# Side-chain replacements in a minibinder against RecR

The target was the bacterial recombination protein RecR.

Target sequence: MRYTSGAIETLIDEFARLPGIGRKTAQRLCMHMLNEPRTAAEKLAKALLDVKDRVIRCSECQNVTDRDSDPCVLCRSSGRDRTVICVVESPVDLLAFEKTGHYKGLYHVLHGVISPLDGIGPDDIKVRELLARVSRPEESLQVREVVLALNPTVEGETTSLYISRLLKPLGIAVSKIARGIPVGAELEFIDEATLSRAMEGRSAM

Starting binder sequence: SRREEFERELAYLAELMRRVQAMIDDTERERRAAGGTDPALADKIRKLKAWYQMLDNMYQEILREYRAQ

Predicted complex (target, then binder):
Amino acid sequence: MRYTSGAIETLIDEFARLPGIGRKTAQRLCMHMLNEPRTAAEKLAKALLDVKDRVIRCSECQNVTDRDSDPCVLCRSSGRDRTVICVVESPVDLLAFEKTGHYKGLYHVLHGVISPLDGIGPDDIKVRELLARVSRPEESLQVREVVLALNPTVEGETTSLYISRLLKPLGIAVSKIARGIPVGAELEFIDEATLSRAMEGRSAM
Amino acid sequence: SRREEFERELAYLAELMRRVQAMIDDTERERRAAGGTDPALADKIRKLKAWYQMLDNMYQEILREYRAQ
Repeated sequence: MRYTSGAIETLIDEFARLPGIGRKTAQRLCMHMLNEPRTAAEKLAKALLDVKDRVIRCSECQNVTDRDSDPCVLCRSSGRDRTVICVVESPVDLLAFEKTGHYKGLYHVLHGVISPLDGIGPDDIKVRELLARVSRPEESLQVREVVLALNPTVEGETTSLYISRLLKPLGIAVSKIARGIPVGAELEFIDEATLSRAMEGRSAM
Repeated sequence: SRREEFERELAYLAELMRRVQAMIDDTERERRAAGGTDPALADKIRKLKAWYQMLDNMYQEILREYRAQ
């Protein structure tokens, strides 16, 4: 079922292209914008264009940042431990770690994982940039540890092994984040790989 | 120990290779069930086998280092 207005249908189609947004939700968004003042539409349009025009990847960690804030605020922070880098797949994962308030090191964002099924090799993600970053002899502090915080999928584990093999010859300690059983979870519903890793990571009482 | 670390790495990589092999086996079954002529399934098998080969190359590199200890 389609509206008689081409402008309405076009906006619905554009919203429906977004991940997680079906046609019904796209229609609600479109109708909401129709009922708002023009200035609301102008603000949304400007925000969309500003993201495209002003957001870049940080020259150090590859996280998203504003073009006038490169290196990003995290990489410039004097209060962070510059000898530790936490490697994550995406900016969303970085934000999740920042929300804990407990991590004091720097980050590196890969923007993907090695995925042969999707045609994504090491050159298609920010691994070369990580290697270059940790190989600089003129850095004020040498990176001593890289913590791999990738998802425990076959692709994430492949990527973790690849990075580990590149970095260990440089004398850099490489570790992975611990995998725990979620609070409130029942053991019978946890996958075998997670249970095995949780047992291996057991701690004394 | 350094030796135990290599052994854990090799075991972990072997497990990853088994998971990719299972994906190959499943896709080969799917291809046979579809009559054996689906080019998308053939391409998927080729990519999975390339993935397996990449993991095997890493395994052999680690194994050589282990044996040099």

All structures were predicted, and every binding outcome was inferred from them rather than measured.

## The binder helices opposite target Leu117 and Val154

The first mutant combined Lys44→Trp and Glu65→Trp in binder helix 2 and was predicted to bind far more weakly than the starting design. Lys44 had rested against target Leu117, while Glu65 had formed a salt bridge with target Arg165. The mutant could not be placed reliably on RecR, so its contacts were unknown. Added bulk or the lost charge pair may have contributed, and the starting design remained the current lead.

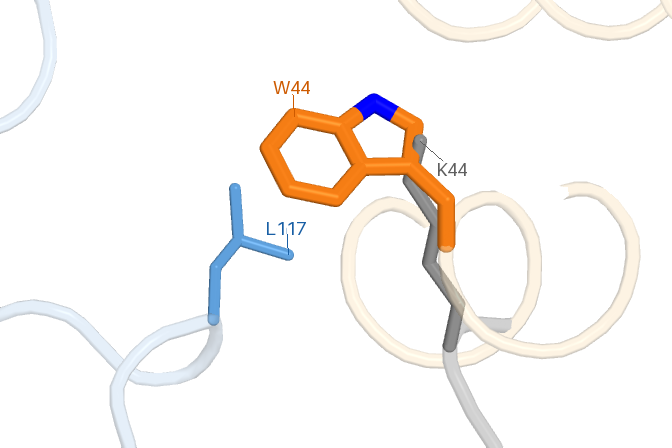
Lys44→Trp beside target Leu117, with the old side chain in gray, the new one in orange and the target in blue. Each close-up shows one of several predicted models, with close polar atoms joined by dashes; the text counts only contacts that most of the models share.

Leu16→Arg in helix 1, paired with Ile62→Ala in helix 2, was predicted to impair binding severely. Leu16 had lain against target Val154 and Glu157, and Ile62 against target Arg165. Again, no dependable binding arrangement emerged. Putting a charge beside a valine and shortening a nonpolar side chain could each have undermined the packing, and neither replacement was kept.

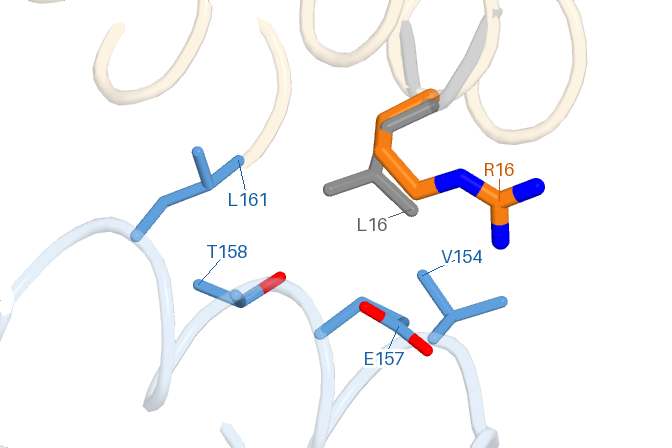
Leu16→Arg with target Val154, Glu157, Thr158 and Leu161, the mutant superimposed on the earlier design's pose.

A mutant carrying Leu16→Tyr, Met23→Pro and Glu61→Trp was expected to be a much weaker binder. In a shifted pose, Tyr16 met target Pro116, Val154, Glu155 and Thr158, while Pro23 and Trp61 made fuller contact than their predecessors with target Leu117 and Arg165, respectively. However, binder Glu9 lost its salt bridge to target Lys168, and binder Lys44 and Lys47 left target Leu117. Proline may have distorted helix 1, or the larger rings may have displaced the binder. The current lead was unchanged.

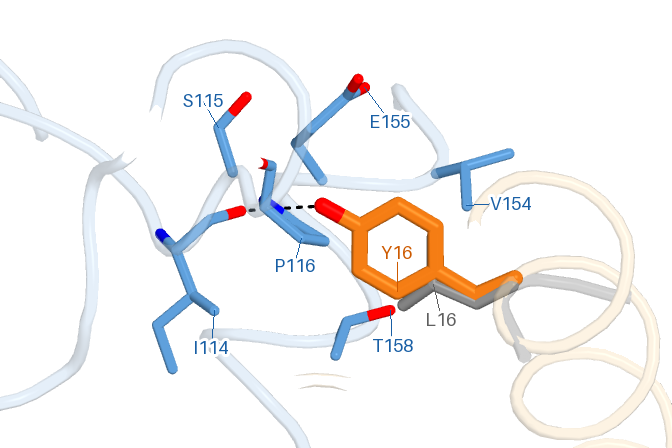
Leu16→Tyr with target Ile114, Ser115, Pro116, Val154, Glu155 and Thr158, the old binder superimposed on the new pose.

## Around target Arg165

With Phe6→Leu, Glu7→Arg and Glu30→Arg, all in helix 1, predicted binding was about the same. None of the original residues had touched the target consistently, and afterwards only Leu6 grazed target Arg165. The charge reversals were probably tolerated because they lay outside the interface. These replacements were not carried forward.

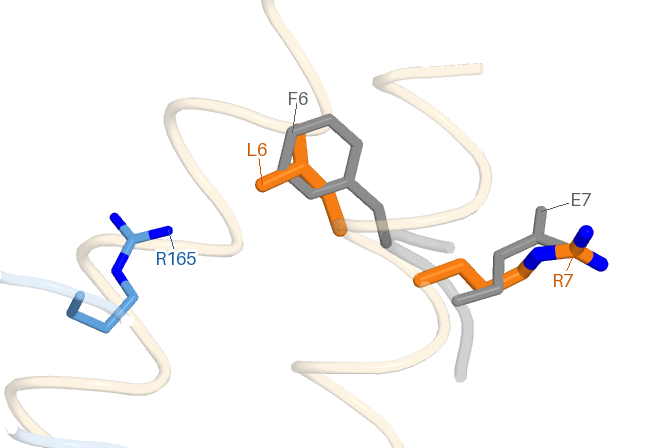
Phe6→Leu and Glu7→Arg, shown with target Arg165.

Glu61→Asp and Glu65→Gln, a turn apart in helix 2, were together predicted to improve binding. The salt bridge to target Arg165 changed hands: Asp61 formed it where Glu61 had made only glancing contact, while neutral Gln65 now merely brushed the arginine. The shorter acid may have presented its carboxylate more favorably, although neither replacement was tested alone. This mutant became the current lead.

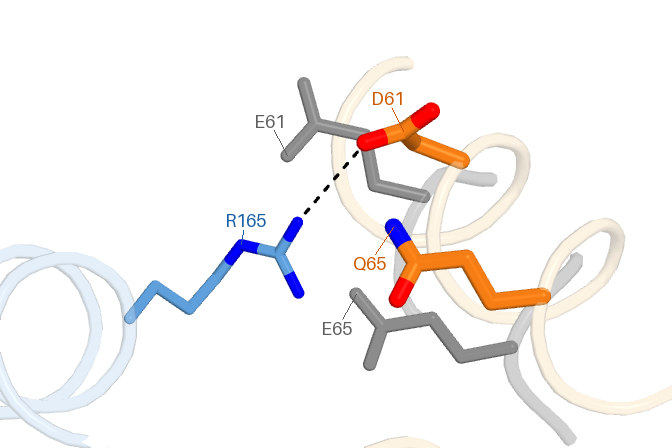
Glu61→Asp and Glu65→Gln, shown with target Arg165.

## The surface spanning target Leu117, Val154 and Leu161

The combination of Leu16→Gly, Arg19→Lys and Ile62→Val was predicted to bind more weakly than the current lead. Lys19 and Val62 preserved the existing contacts with target Val154 and Arg165, respectively. Gly16, however, scarcely reached target Val154 and no longer met Glu157, and binder Tyr12 lost its hydrogen bond to that glutamate's backbone. Glycine, which lacks a side chain and tends to destabilize helices, was a plausible but unproven cause. The mutant was set aside.

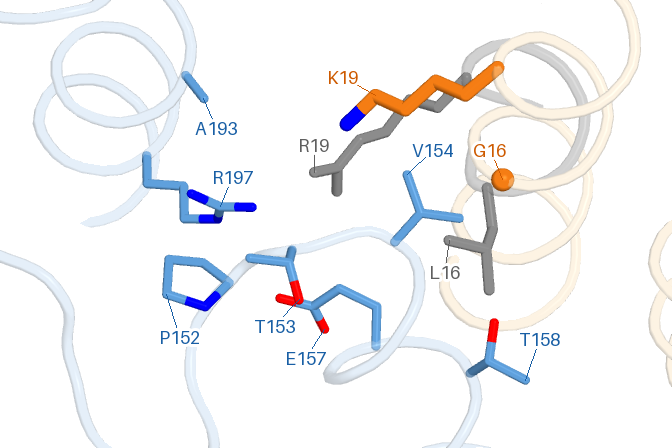
Arg19→Lys and Leu16→Gly, with target residues including Pro152, Thr153, Val154, Glu157 and Thr158.

Trp51→Asn, Leu55→Phe and Ile62→Tyr, all in helix 2, were predicted to impair binding greatly. Trp51 had spread across target Pro116, Leu117, Val154 and Glu155 and formed a hydrogen bond to Thr158. Leu55 had lightly touched that threonine, and Ile62 had leaned on target Arg165. The mutant's position on RecR was too uncertain to assign new contacts. Asparagine probably could not cover the same surface as an indole ring, and the new aromatics may have crowded their sites. None was retained.

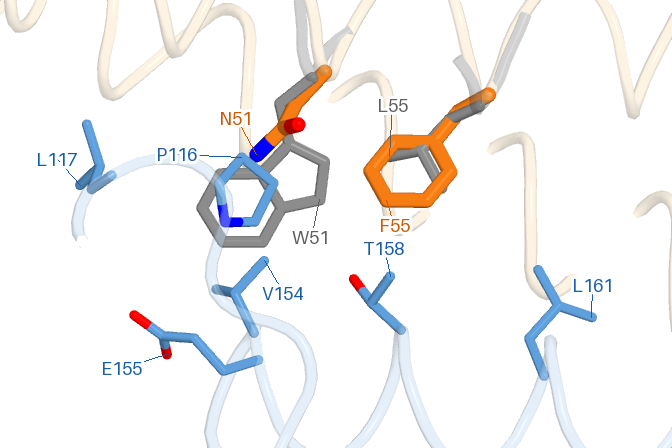
Trp51→Asn and Leu55→Phe with target Pro116, Leu117, Val154, Glu155, Thr158 and Leu161, the mutant overlaid on the earlier design's pose.

The mutant with Arg19→Phe and Lys44→Ser was expected to be a far weaker binder. Phe19 lay against target Val154 as the arginine had, but Ser44 hardly reached target Leu117, the lysine's former partner. Binder Trp51 also lost contact with that leucine, while settling against target Thr158. This suggested that the lysine's long aliphatic stem helped enclose the leucine, although an effect of losing Arg19 could not be excluded. The current lead stood.

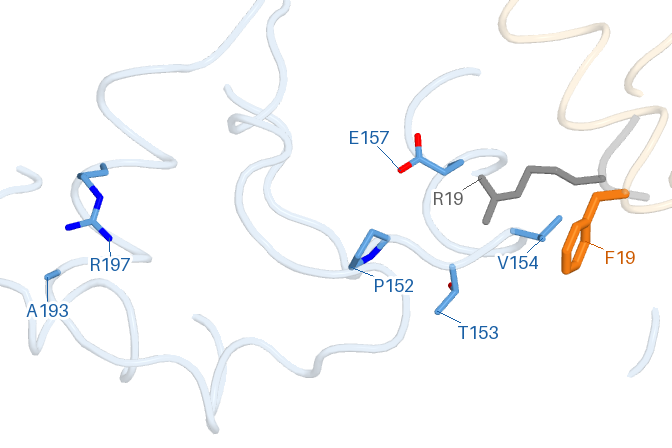
Arg19→Phe with target Pro152, Thr153, Val154, Glu157, Ala193 and Arg197.

The mutant with Leu13→Ala, Arg31→Tyr and Gln65→Glu was predicted to bind far more tightly. Ala13 only skimmed target Leu161, against which Leu13 had packed, and binder Leu16 took up contact with it. Binder Met54 and Leu55 also engaged target Ile114 and Thr158, respectively. Glu65 restored its salt bridge with target Arg165, whereas position 31 had no persistent contact before or after. The smaller residue at 13 may have let the helices seat better, but its share of the gain was not isolated. All three replacements joined Asp61 in the current lead.

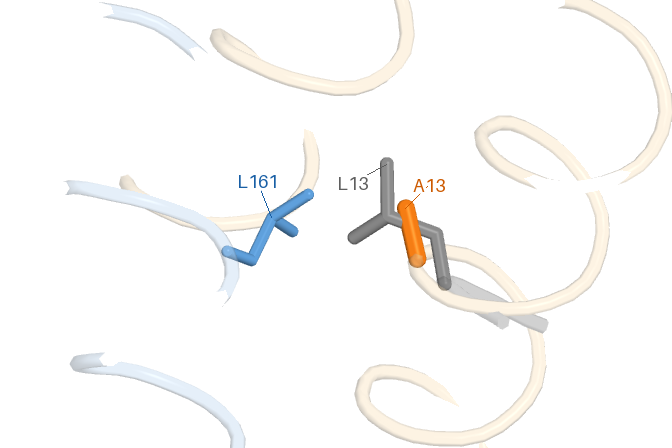
Leu13→Ala beside target Leu161.

Introducing Leu48→Ile, Trp51→Thr and Glu65→Asp was predicted to impair binding sharply. Ile48 kept the contact with target Leu117 and added Pro116, and Asp65 maintained the salt bridge to target Arg165. Thr51, in contrast, reached only target Pro116, giving up Leu117, Val154, Glu155 and the hydrogen bond to Thr158. As with the Asn51 mutant, loss of the broad indole surface was a likely explanation, though other replacements accompanied it both times. The mutant was dropped.

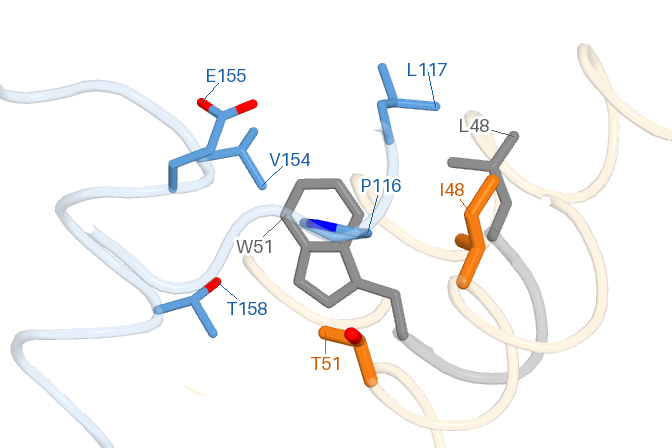
Trp51→Thr and Leu48→Ile with target Pro116, Leu117, Val154, Glu155 and Thr158.

## Along the target helix from Glu157 to Lys168

Phe6→Leu, Asn57→Ser and Glu65→Gln left predicted binding essentially unchanged. Leu6 gained a faint contact with target Arg165, and position 57 stayed clear of the interface. Gln65 formed a hydrogen bond to the same arginine in place of the salt bridge, while binder Asp61 picked up a salt bridge to it. The neighboring acid thus appeared to compensate for the lost charge. The current lead kept Glu65 and took none of these replacements.

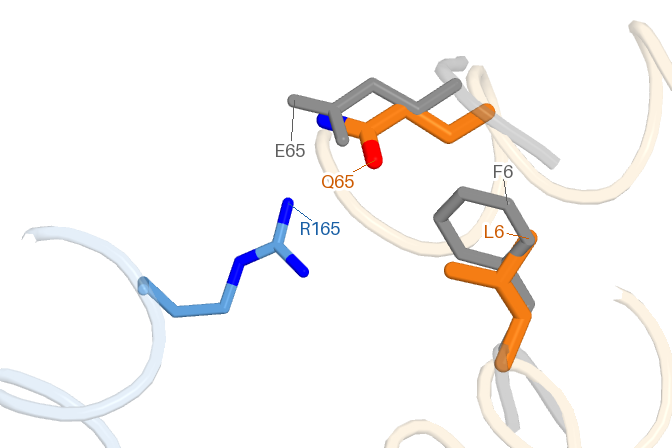
Glu65→Gln and Phe6→Leu, shown with target Arg165.

Glu9→Trp, Val20→Phe and Ile62→Trp yielded a mutant expected to be a much weaker binder. Glu9 had formed salt bridges with target Arg165 and Lys168, Val20 had just reached target Val154, and Ile62 had rested on target Arg165. The modelled complex was too unreliable to show what the new rings did. Removing an acid from this basic patch while adding considerable bulk plausibly spoiled the fit, and the mutant was not adopted.

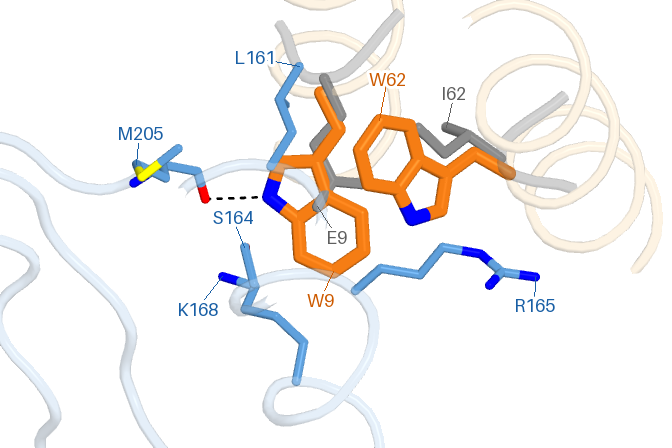
Glu9→Trp and Ile62→Trp with target Leu161, Ser164, Arg165, Lys168 and Met205.

The pairing of Tyr12→Phe with Asn57→Ser was predicted to bind about as tightly as the current lead. Phe12 preserved the ring's packing against target Glu157 and Leu161 but, lacking a hydroxyl, lost the hydrogen bonds to the glutamate's side chain and backbone. Position 57 again made no lasting contact. The ring therefore seemed to matter more than the hydrogen bonds, perhaps because water could satisfy the same polar groups. Neither replacement was kept.

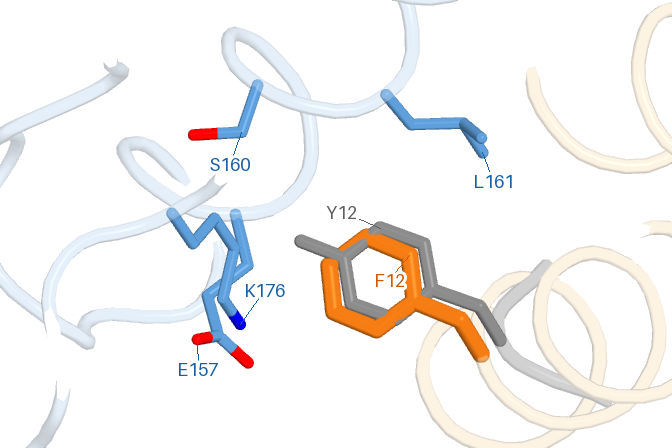
Tyr12→Phe with target Glu157, Ser160, Leu161 and Lys176.

## The target Ile114 to Leu117 segment and the binder's outer surface

Leu48→Pro together with Met54→Arg was predicted to impair binding heavily. Pro48 retained little of the leucine's contact with target Leu117, and Arg54 lay against target Pro116, whereas Met54 had met Ile114. Binder Lys44 also parted from target Leu117, and binder Trp51 lost its hydrogen bond to target Thr158. These losses on either side of position 48 were consistent with proline disturbing helix 2, although a charge beside a nonpolar patch may also have been costly. The mutant was discarded.

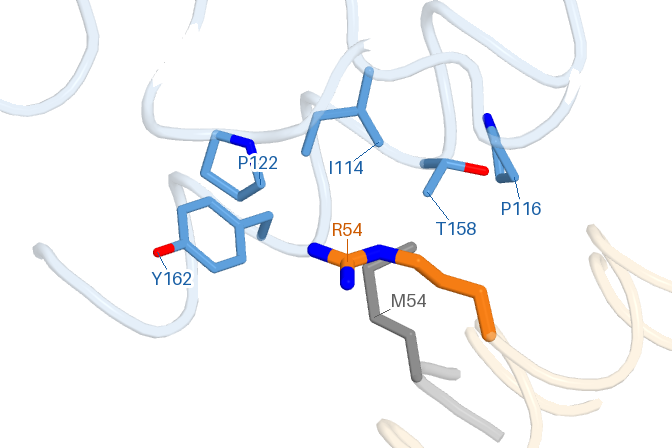
Met54→Arg with target Ile114, Pro116, Pro122, Thr158 and Tyr162.

With Thr27→Ala, Glu30→Arg and Lys49→Arg, the design was expected to be neither a stronger nor a weaker binder. None of these positions engaged RecR consistently with either side chain, which probably explained their tolerance. The current lead was retained.

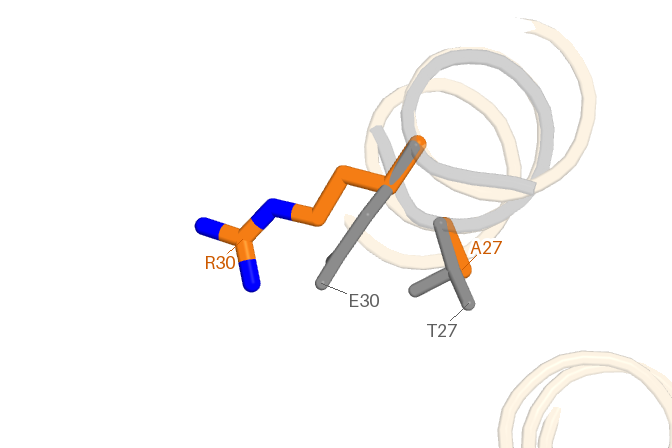
Thr27→Ala and Glu30→Arg, with no target residue near enough to be drawn.

## The interface as a whole

The best design carried Leu13→Ala, Arg31→Tyr and Glu61→Asp, with position 65 back at its original glutamate. Its interface was modelled with confidence, and it was predicted to bind far more tightly than the starting design.

Final binder sequence: SRREEFERELAYAAELMRRVQAMIDDTEREYRAAGGTDPALADKIRKLKAWYQMLDNMYQDILREYRAQ

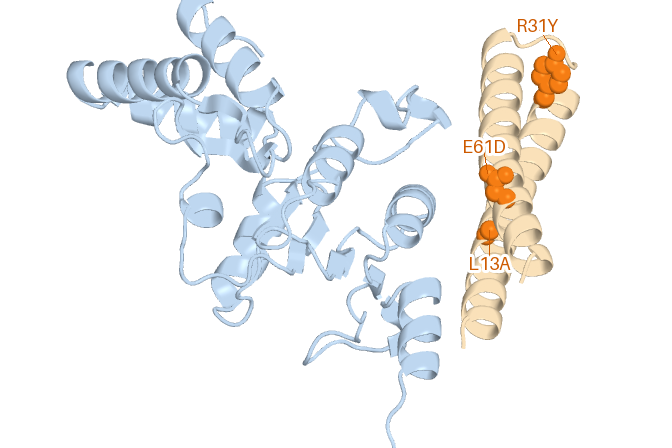
The final complex, with the target in pale blue, the binder in pale orange and side chains that differ from the start as orange spheres.

The predictions favored a broad nonpolar face flanked by acidic residues, although each preference was inferred from mutants with several replacements. At its center, binder Trp51 spanned target Pro116, Leu117, Val154 and Glu155 and formed a hydrogen bond to Thr158. Aliphatic chains surrounded it: binder Lys44, Lys47 and Leu48 on target Leu117, Met54 on target Ile114, Leu55 on target Thr158, and Met58 on target Leu161 and Tyr162. In helix 1, the favored set was an aromatic ring at 12, a small residue at 13, leucine at 16 and a long side chain such as arginine at 19. Target Arg165 and Lys168 were matched by binder Glu9, with Ile62 and an acid at 61 or 65 also meeting the arginine.

The predictions disfavored combinations that shrank binder residue 44 or 51, removed Leu16, put proline or glycine in the helices, or added bulky aromatics around target Arg165. Binder positions 7, 27, 30, 49 and 57, away from the interface, tolerated the replacements tried but offered no predicted gain.